Edits to a nanobody against a phosphopantetheine attachment site

The target is a phosphopantetheine attachment site from Roseobacteraceae.

Target sequence: MADTAQLAEKILEFLRDEIDDEDVALDAQTALFSDGLIDSFAMAGLIEFLEEETGKTIAQSDVVLENFDSIEKIVAFLSQD

Starting nanobody, numbered sequentially like the target: QVQLQESGGGLVQAGGSLRLSCAASGTDRIIYVTGWYRQAPGKERELVAGIDVFGKADYADSVKGRFTISRDNAKNTVYLQMNSLKPEDTAVYYCAVATSSAGRPYRNMDYWGQGTQVTVSS

Predicted structure:
């Protein structure tokens, strides 16, 4: 239901609060977990936020780097079906 | 509700090996981190090794190079391979999982197993 551009912006805002480092360049392609910008506890917070924002349930099998290692991957994952 | 079942403990001579297993069931929640902890009599429980949802492992300095944590996603099971065991490794070993963002890494785990005894004789 959420506009993909709006979702991307909300994710970006969440990540800027989480990282709290103005020197980090963060865009839609920035590797989040694999480059060490966030850890798995921060990923848990992000997923909780995403479930709230979208009303979707994210399964254990969905939590892979292919779906969650950048904003553009997360939006693509949450926009399918 | 997550339920954790440890197995693989026992008695072993120094220099030997054991493999501990932590099988998770009832998993309607995402497990973000699994940790192995140990507690010897009269000591505080300590983190031994942890593995996150993406497979990144962390180890206590005292076990680095001797212990290996791994995960089998198909069986929803986390293993701790313990090689070159020493008498000071004797403890009850617990697995625990985090299913939420609450707390700091490895300090506020959400679900705990009942523990399995490892005894290393000299």

All structures and outcomes here come from computation, and no affinity has been measured.

The first design makes the nanobody edits Y32->W, F54->S and P105->A. Y32 in CDR1 lies against target M43, A44 and I47, F54 in CDR2 against target F33, M43 and V63 to L65, and P105 in CDR3 against target F41. Computed binding goes down sharply, and no reliable pose emerges. Losing a phenyl ring from a hydrophobic patch is a plausible cause, though the edits cannot be separated.

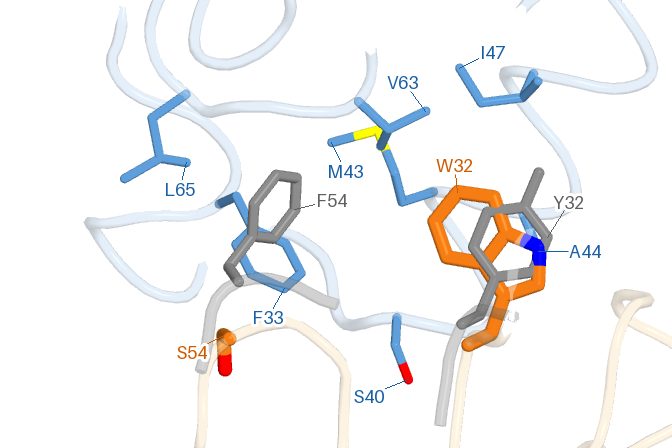
Y32->W and F54->S near target F33, M43 and I47, with old side chains gray, new ones orange and target residues blue. Only one of the repeated predictions is pictured each time, with dashes for its possible hydrogen bonds; only those that persist from model to model count as bonds in the text.

The next design applies I30->V, V53->S and P105->V to the starting sequence. I30 in CDR1 touches target I58, A59, Q60 and V63, V53 in CDR2 touches V63, and P105 meets F41. It ranks worse. V30 keeps only Q60 and V63, while S53 and V105 merely graze the target, so thinner nonpolar packing probably accounts for the loss.

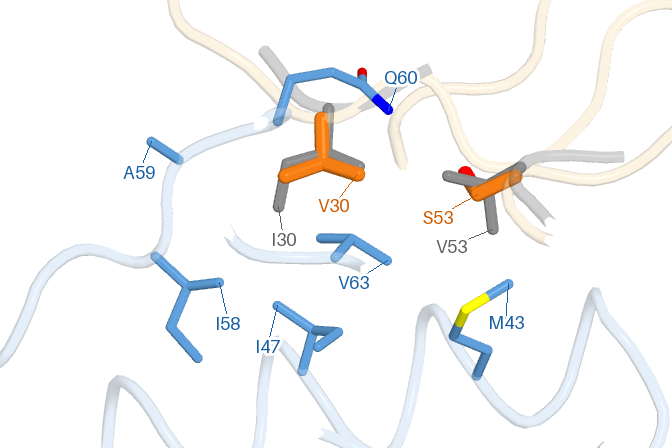
I30->V and V53->S beside target I58, Q60 and V63.

Y32->N, K56->L and S101->G follow. Y32 rests on the target helix bearing M43, A44 and I47, K56 in CDR2 has no lasting contact, and S101 in CDR3 brushes target F41, A44 and G45. The modelled interaction gets much weaker, and the nanobody cannot be placed with confidence. Asparagine may be a poor match for the nonpolar surface that tyrosine covered.

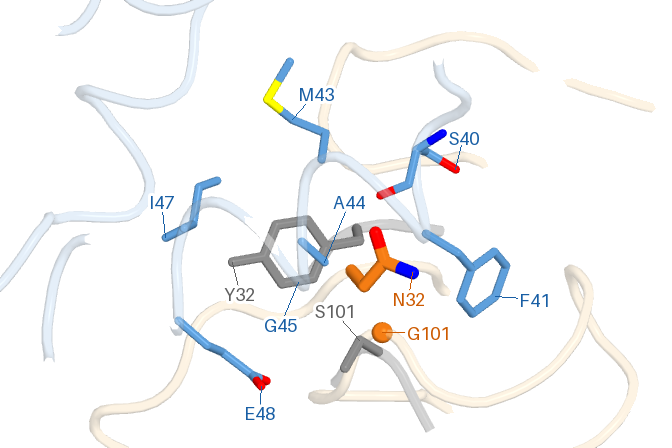
Y32->N and S101->G with target F41, M43, A44 and I47.

Another design combines Y32->P, V53->I and N108->G. Y32 again starts on target M43, A44 and I47, V53 reaches only V63, and N108 in CDR3 makes no steady contact. The result is a predicted gain, and this becomes the best design so far. P32 sits on target S40, F41 and A44. I53 spreads across target F33, S40, M43, A44 and V63, with backbone hydrogen bonds to S40 and Q60, while G108 stays free.

Elsewhere, nanobody R29 forms a salt bridge with target E48, F54 reaches F68, and framework N73 meets Q60. Nanobody I30 leaves I58 and A59, and I31 loses its backbone hydrogen bond to Q60. A compact proline may make room for the larger isoleucine, but this design isolates neither edit.

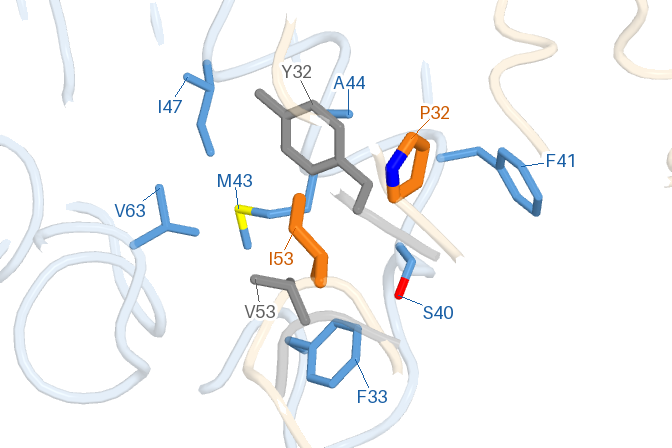
V53->I and Y32->P among target F33, S40, F41, M43 and A44.

R104->Y changes a CDR3 residue that has no persistent contact with the target. The edit is predicted to boost binding and is carried forward. Y104 has no persistent contact either, so the contacts do not explain the gain.

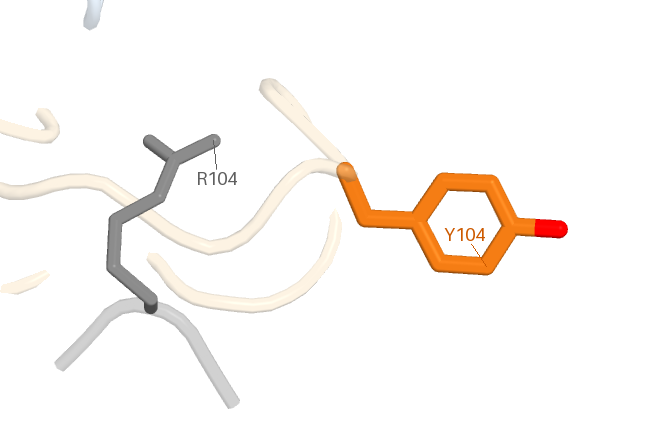
R104->Y with the old nanobody laid onto the new pose and no target residue near enough to draw.

R29->H, T99->V and G103->S come next. R29 in CDR1 pairs with target E48, while T99 and G103 in CDR3 skim target F41. Computed binding goes up, and all three edits join the best design so far. H29 lies against E48 without the salt bridge, V99 still skims F41, and S103 has no steady partner. The contacts offer no clear reason, although the salt bridge appears dispensable.

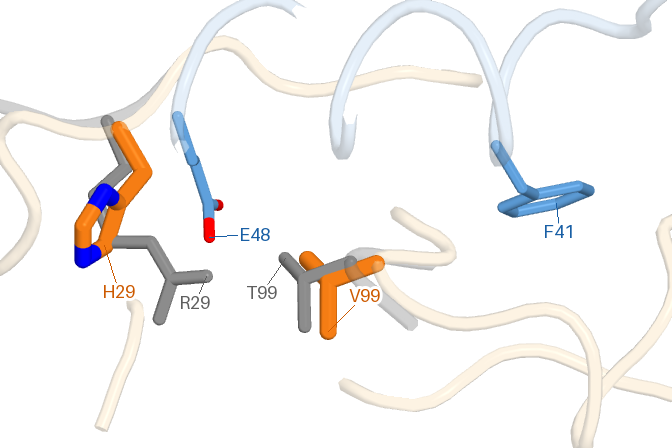
R29->H and T99->V with target E48 and F41.

F54->Q replaces the ring that now lies among target F33, M43, V63, V64, L65 and F68. The predicted loss is large, with no dependable pose. As the only edit, it shows how much rests on this position. A flexible, polar glutamine presumably cannot replace a broad aromatic face in so hydrophobic a patch.

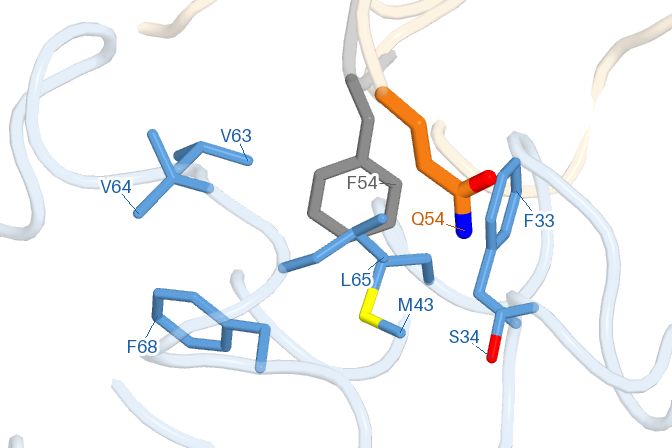
F54->Q, laid onto the earlier design's pose, among target F33, M43, V63, L65 and F68.

P32->L alters the proline seated on target S40, F41 and A44. This design ranks far worse. L32 keeps F41 and A44 but loses S40, and nanobody H29, I30 and N73 part from target E48, V63 and S61, respectively. Nanobody I31 regains its hydrogen bond to Q60, and R107 gains a salt bridge to target D39 and contact with F41, yet these do not compensate. Proline's compact shape or its constrained backbone seems to matter more than hydrophobicity alone.

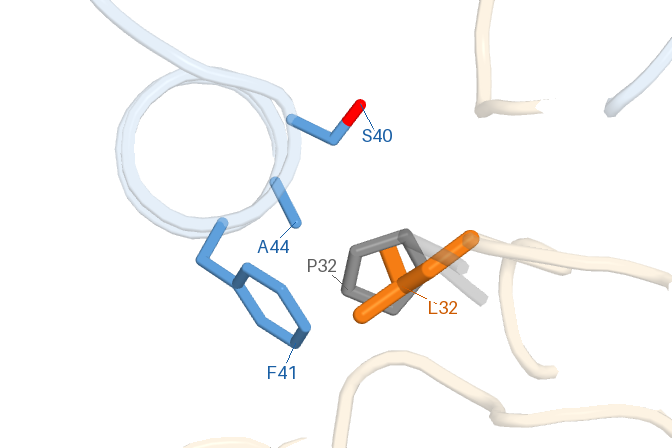
P32->L against target S40, F41 and A44.

H29->K changes the histidine resting on target E48. Computed binding is about level, and H29 is retained. K29 keeps the contact and adds a salt bridge to E48. The charge pair may bring little because water competes for both partners.

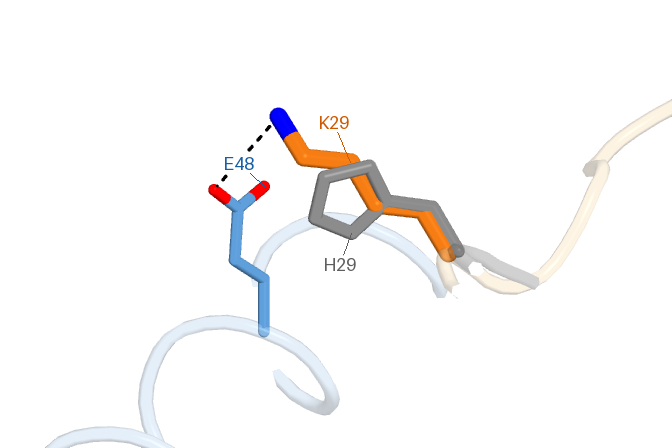
H29->K beside target E48.

The following design carries V33->L, F54->T and S101->I. Nanobody V33 in CDR1 and S101 both touch target F41, and F54 occupies its hydrophobic patch. The set is predicted to diminish binding greatly and yields no trustworthy pose. A small, polar threonine at 54 could be enough to explain this, which leaves the other edits untested on their own.

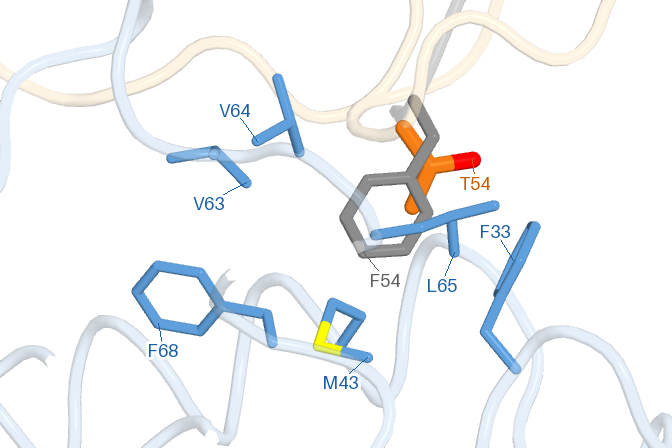
F54->T facing target F33, M43, V63, L65 and F68.

P32->N, I53->L and S100->I are then made together. P32 touches target S40, F41 and A44, I53 spans F33, S40, M43, A44 and V63, and S100 in CDR3 brushes F41. The modelled interaction gets far weaker. N32 hydrogen bonds to S40 but leaves F41, and L53 keeps only M43 and V63, losing the backbone hydrogen bond to S40. I100 finds target A44 and I47, and Y104 hydrogen bonds to target E18, while nanobody H29 and S101 lose their partners. The new contacts apparently cannot replace the close fit of proline and isoleucine.

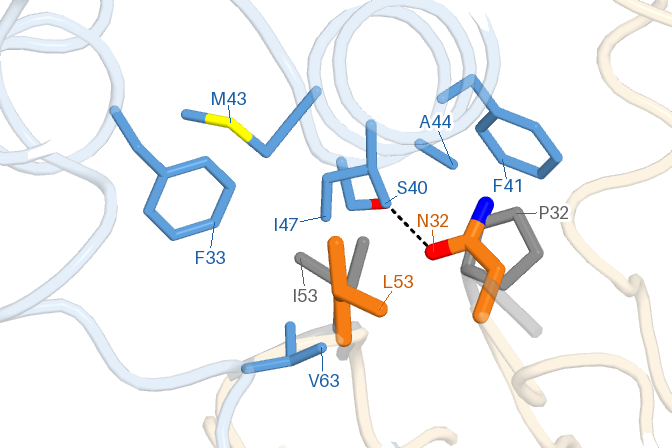
I53->L and P32->N around target S40, F41, M43 and V63.

P32->Y, D52->E and I53->V restore two starting residues and lengthen a CDR2 aspartate. P32 and I53 share target S40 and A44, while D52 only grazes F33 and S40. Computed binding drops steeply. The pose shifts, with Y32 back on target M43, A44 and I47 and V53 touching only V63. E52 hydrogen bonds to S40, but nanobody F54 loses target F68. The likely cause is a return toward the starting arrangement, in which CDR2 covers less of the hydrophobic surface.

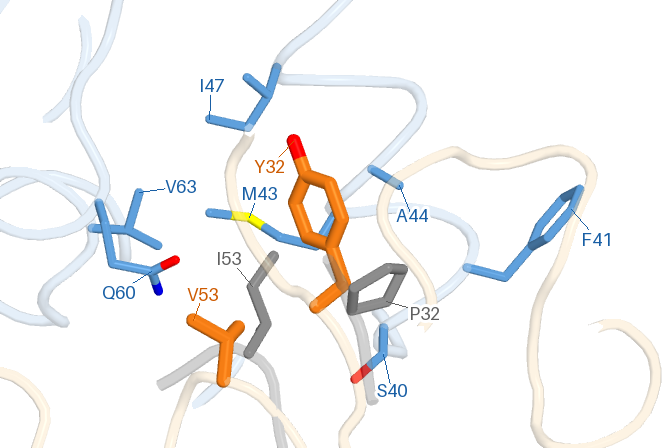
I53->V and P32->Y near target M43, A44, I47 and V63.

I53->V alone removes one carbon from the side chain spanning target F33, S40, M43, A44 and V63. It ranks worse. V53 keeps F33, S40 and M43 but no longer reaches A44 or V63, and its backbone hydrogen bond goes to Q60 instead of S40. Isoleucine's extra reach thus appears to contribute in its own right.

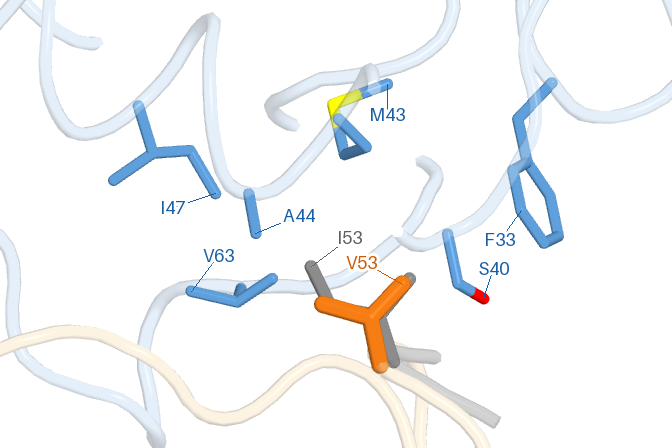
I53->V among target F33, S40, M43, A44 and V63.

A further design has I30->P, I53->V and F54->L. I30 touches target Q60 and V63, while I53 and F54 together cover the surface around F33, M43 and V63. The outcome is a large predicted loss. P30 meets target I47 instead, V53 holds only S40 and M43, and L54 only F33 and V63. Both CDR2 residues remain hydrophobic but cover less, suggesting that size and shape also count.

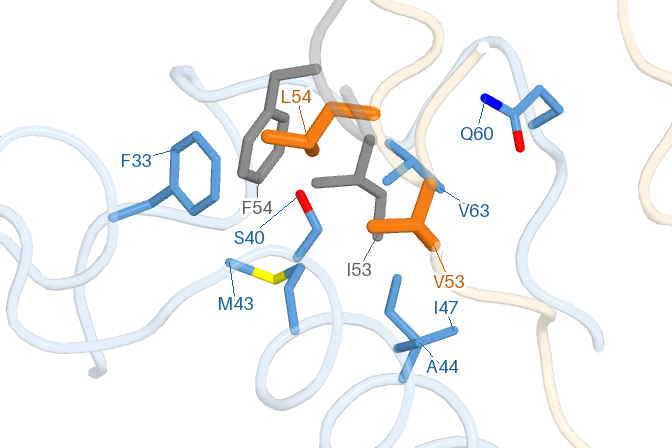
F54->L and I53->V with target F33, S40, M43 and V63.

V33->I, D52->K and F54->L change the valine on target F41, the aspartate skirting target F33 and S40, and the ring in the hydrophobic patch. Computed binding goes down a long way, and the pose is too uncertain to read. Leucine may again underfill the patch, though the charge reversal or the larger residue at 33 could contribute.

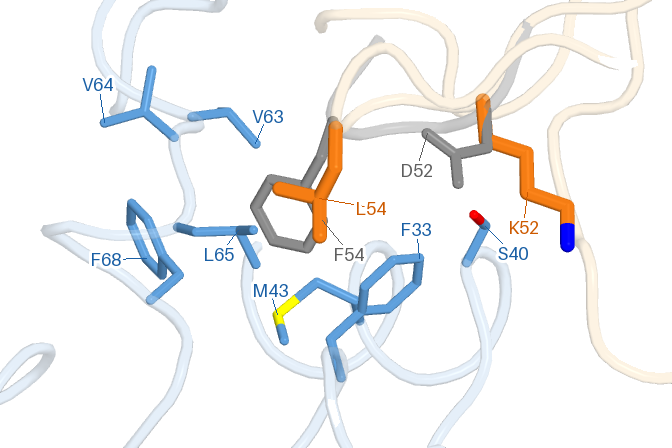
F54->L and D52->K, laid onto the earlier design's pose, near target F33, S40, M43 and L65.

The edits I31->D, I53->T and A98->P affect a CDR1 residue lightly touching target Q60, the isoleucine bridging target S40 and V63, and a CDR3 residue on target F41. The design ranks far worse and gives no credible pose. Threonine is shorter and more polar than isoleucine, a probable handicap here, but the added charge and the proline may share the blame.

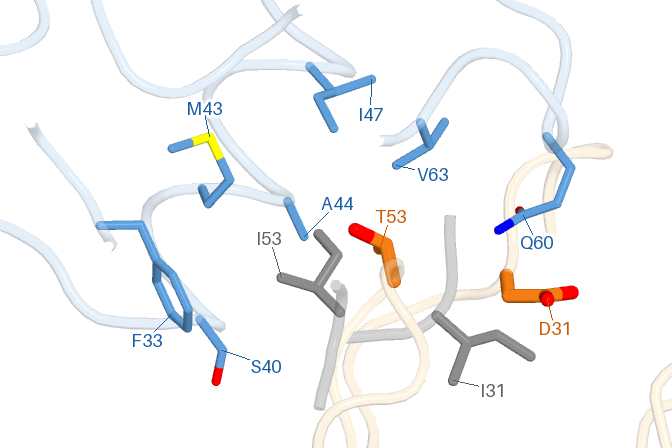
I53->T and I31->D near target S40, M43, Q60 and V63.

The best design overall carries R29->H, Y32->P, V53->I, T99->V, G103->S, R104->Y and N108->G. It ranks far better than the start, and its interface is predicted with confidence.

Final sequence: QVQLQESGGGLVQAGGSLRLSCAASGTDHIIPVTGWYRQAPGKERELVAGIDIFGKADYADSVKGRFTISRDNAKNTVYLQMNSLKPEDTAVYYCAVAVSSASYPYRGMDYWGQGTQVTVSS

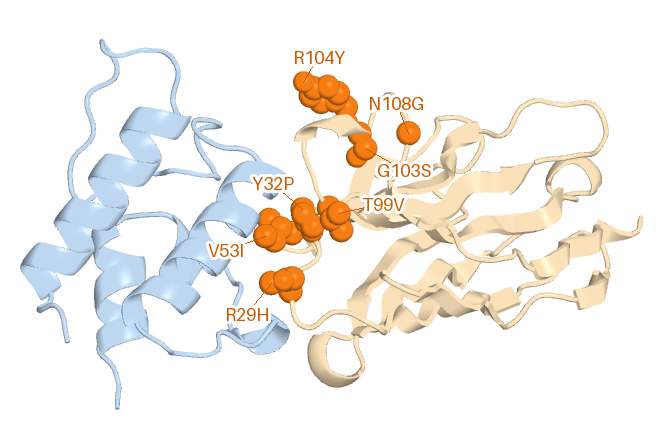
The final complex, with the target pale blue, the nanobody pale orange and side chains that differ from the start as orange spheres.

Against this target, the predictions favor a closely fitted, largely hydrophobic interface carried by nanobody positions 32, 53 and 54. They call for a compact proline at 32 on target S40, F41 and A44, isoleucine at 53 reaching from S40 to V63, and phenylalanine at 54 among target F33, M43, V63 to L65 and F68. Nanobody V33, A98 and S101 surround target F41, while I30 and N73 adjoin Q60, although none of these is edited alone. Histidine and lysine serve about equally at 29, and tyrosine is favored over arginine at 104 for no evident reason. The predictions argue against bulkier residues at 32, smaller or polar ones at 53 and 54, and trading close packing for extra hydrogen bonds or salt bridges.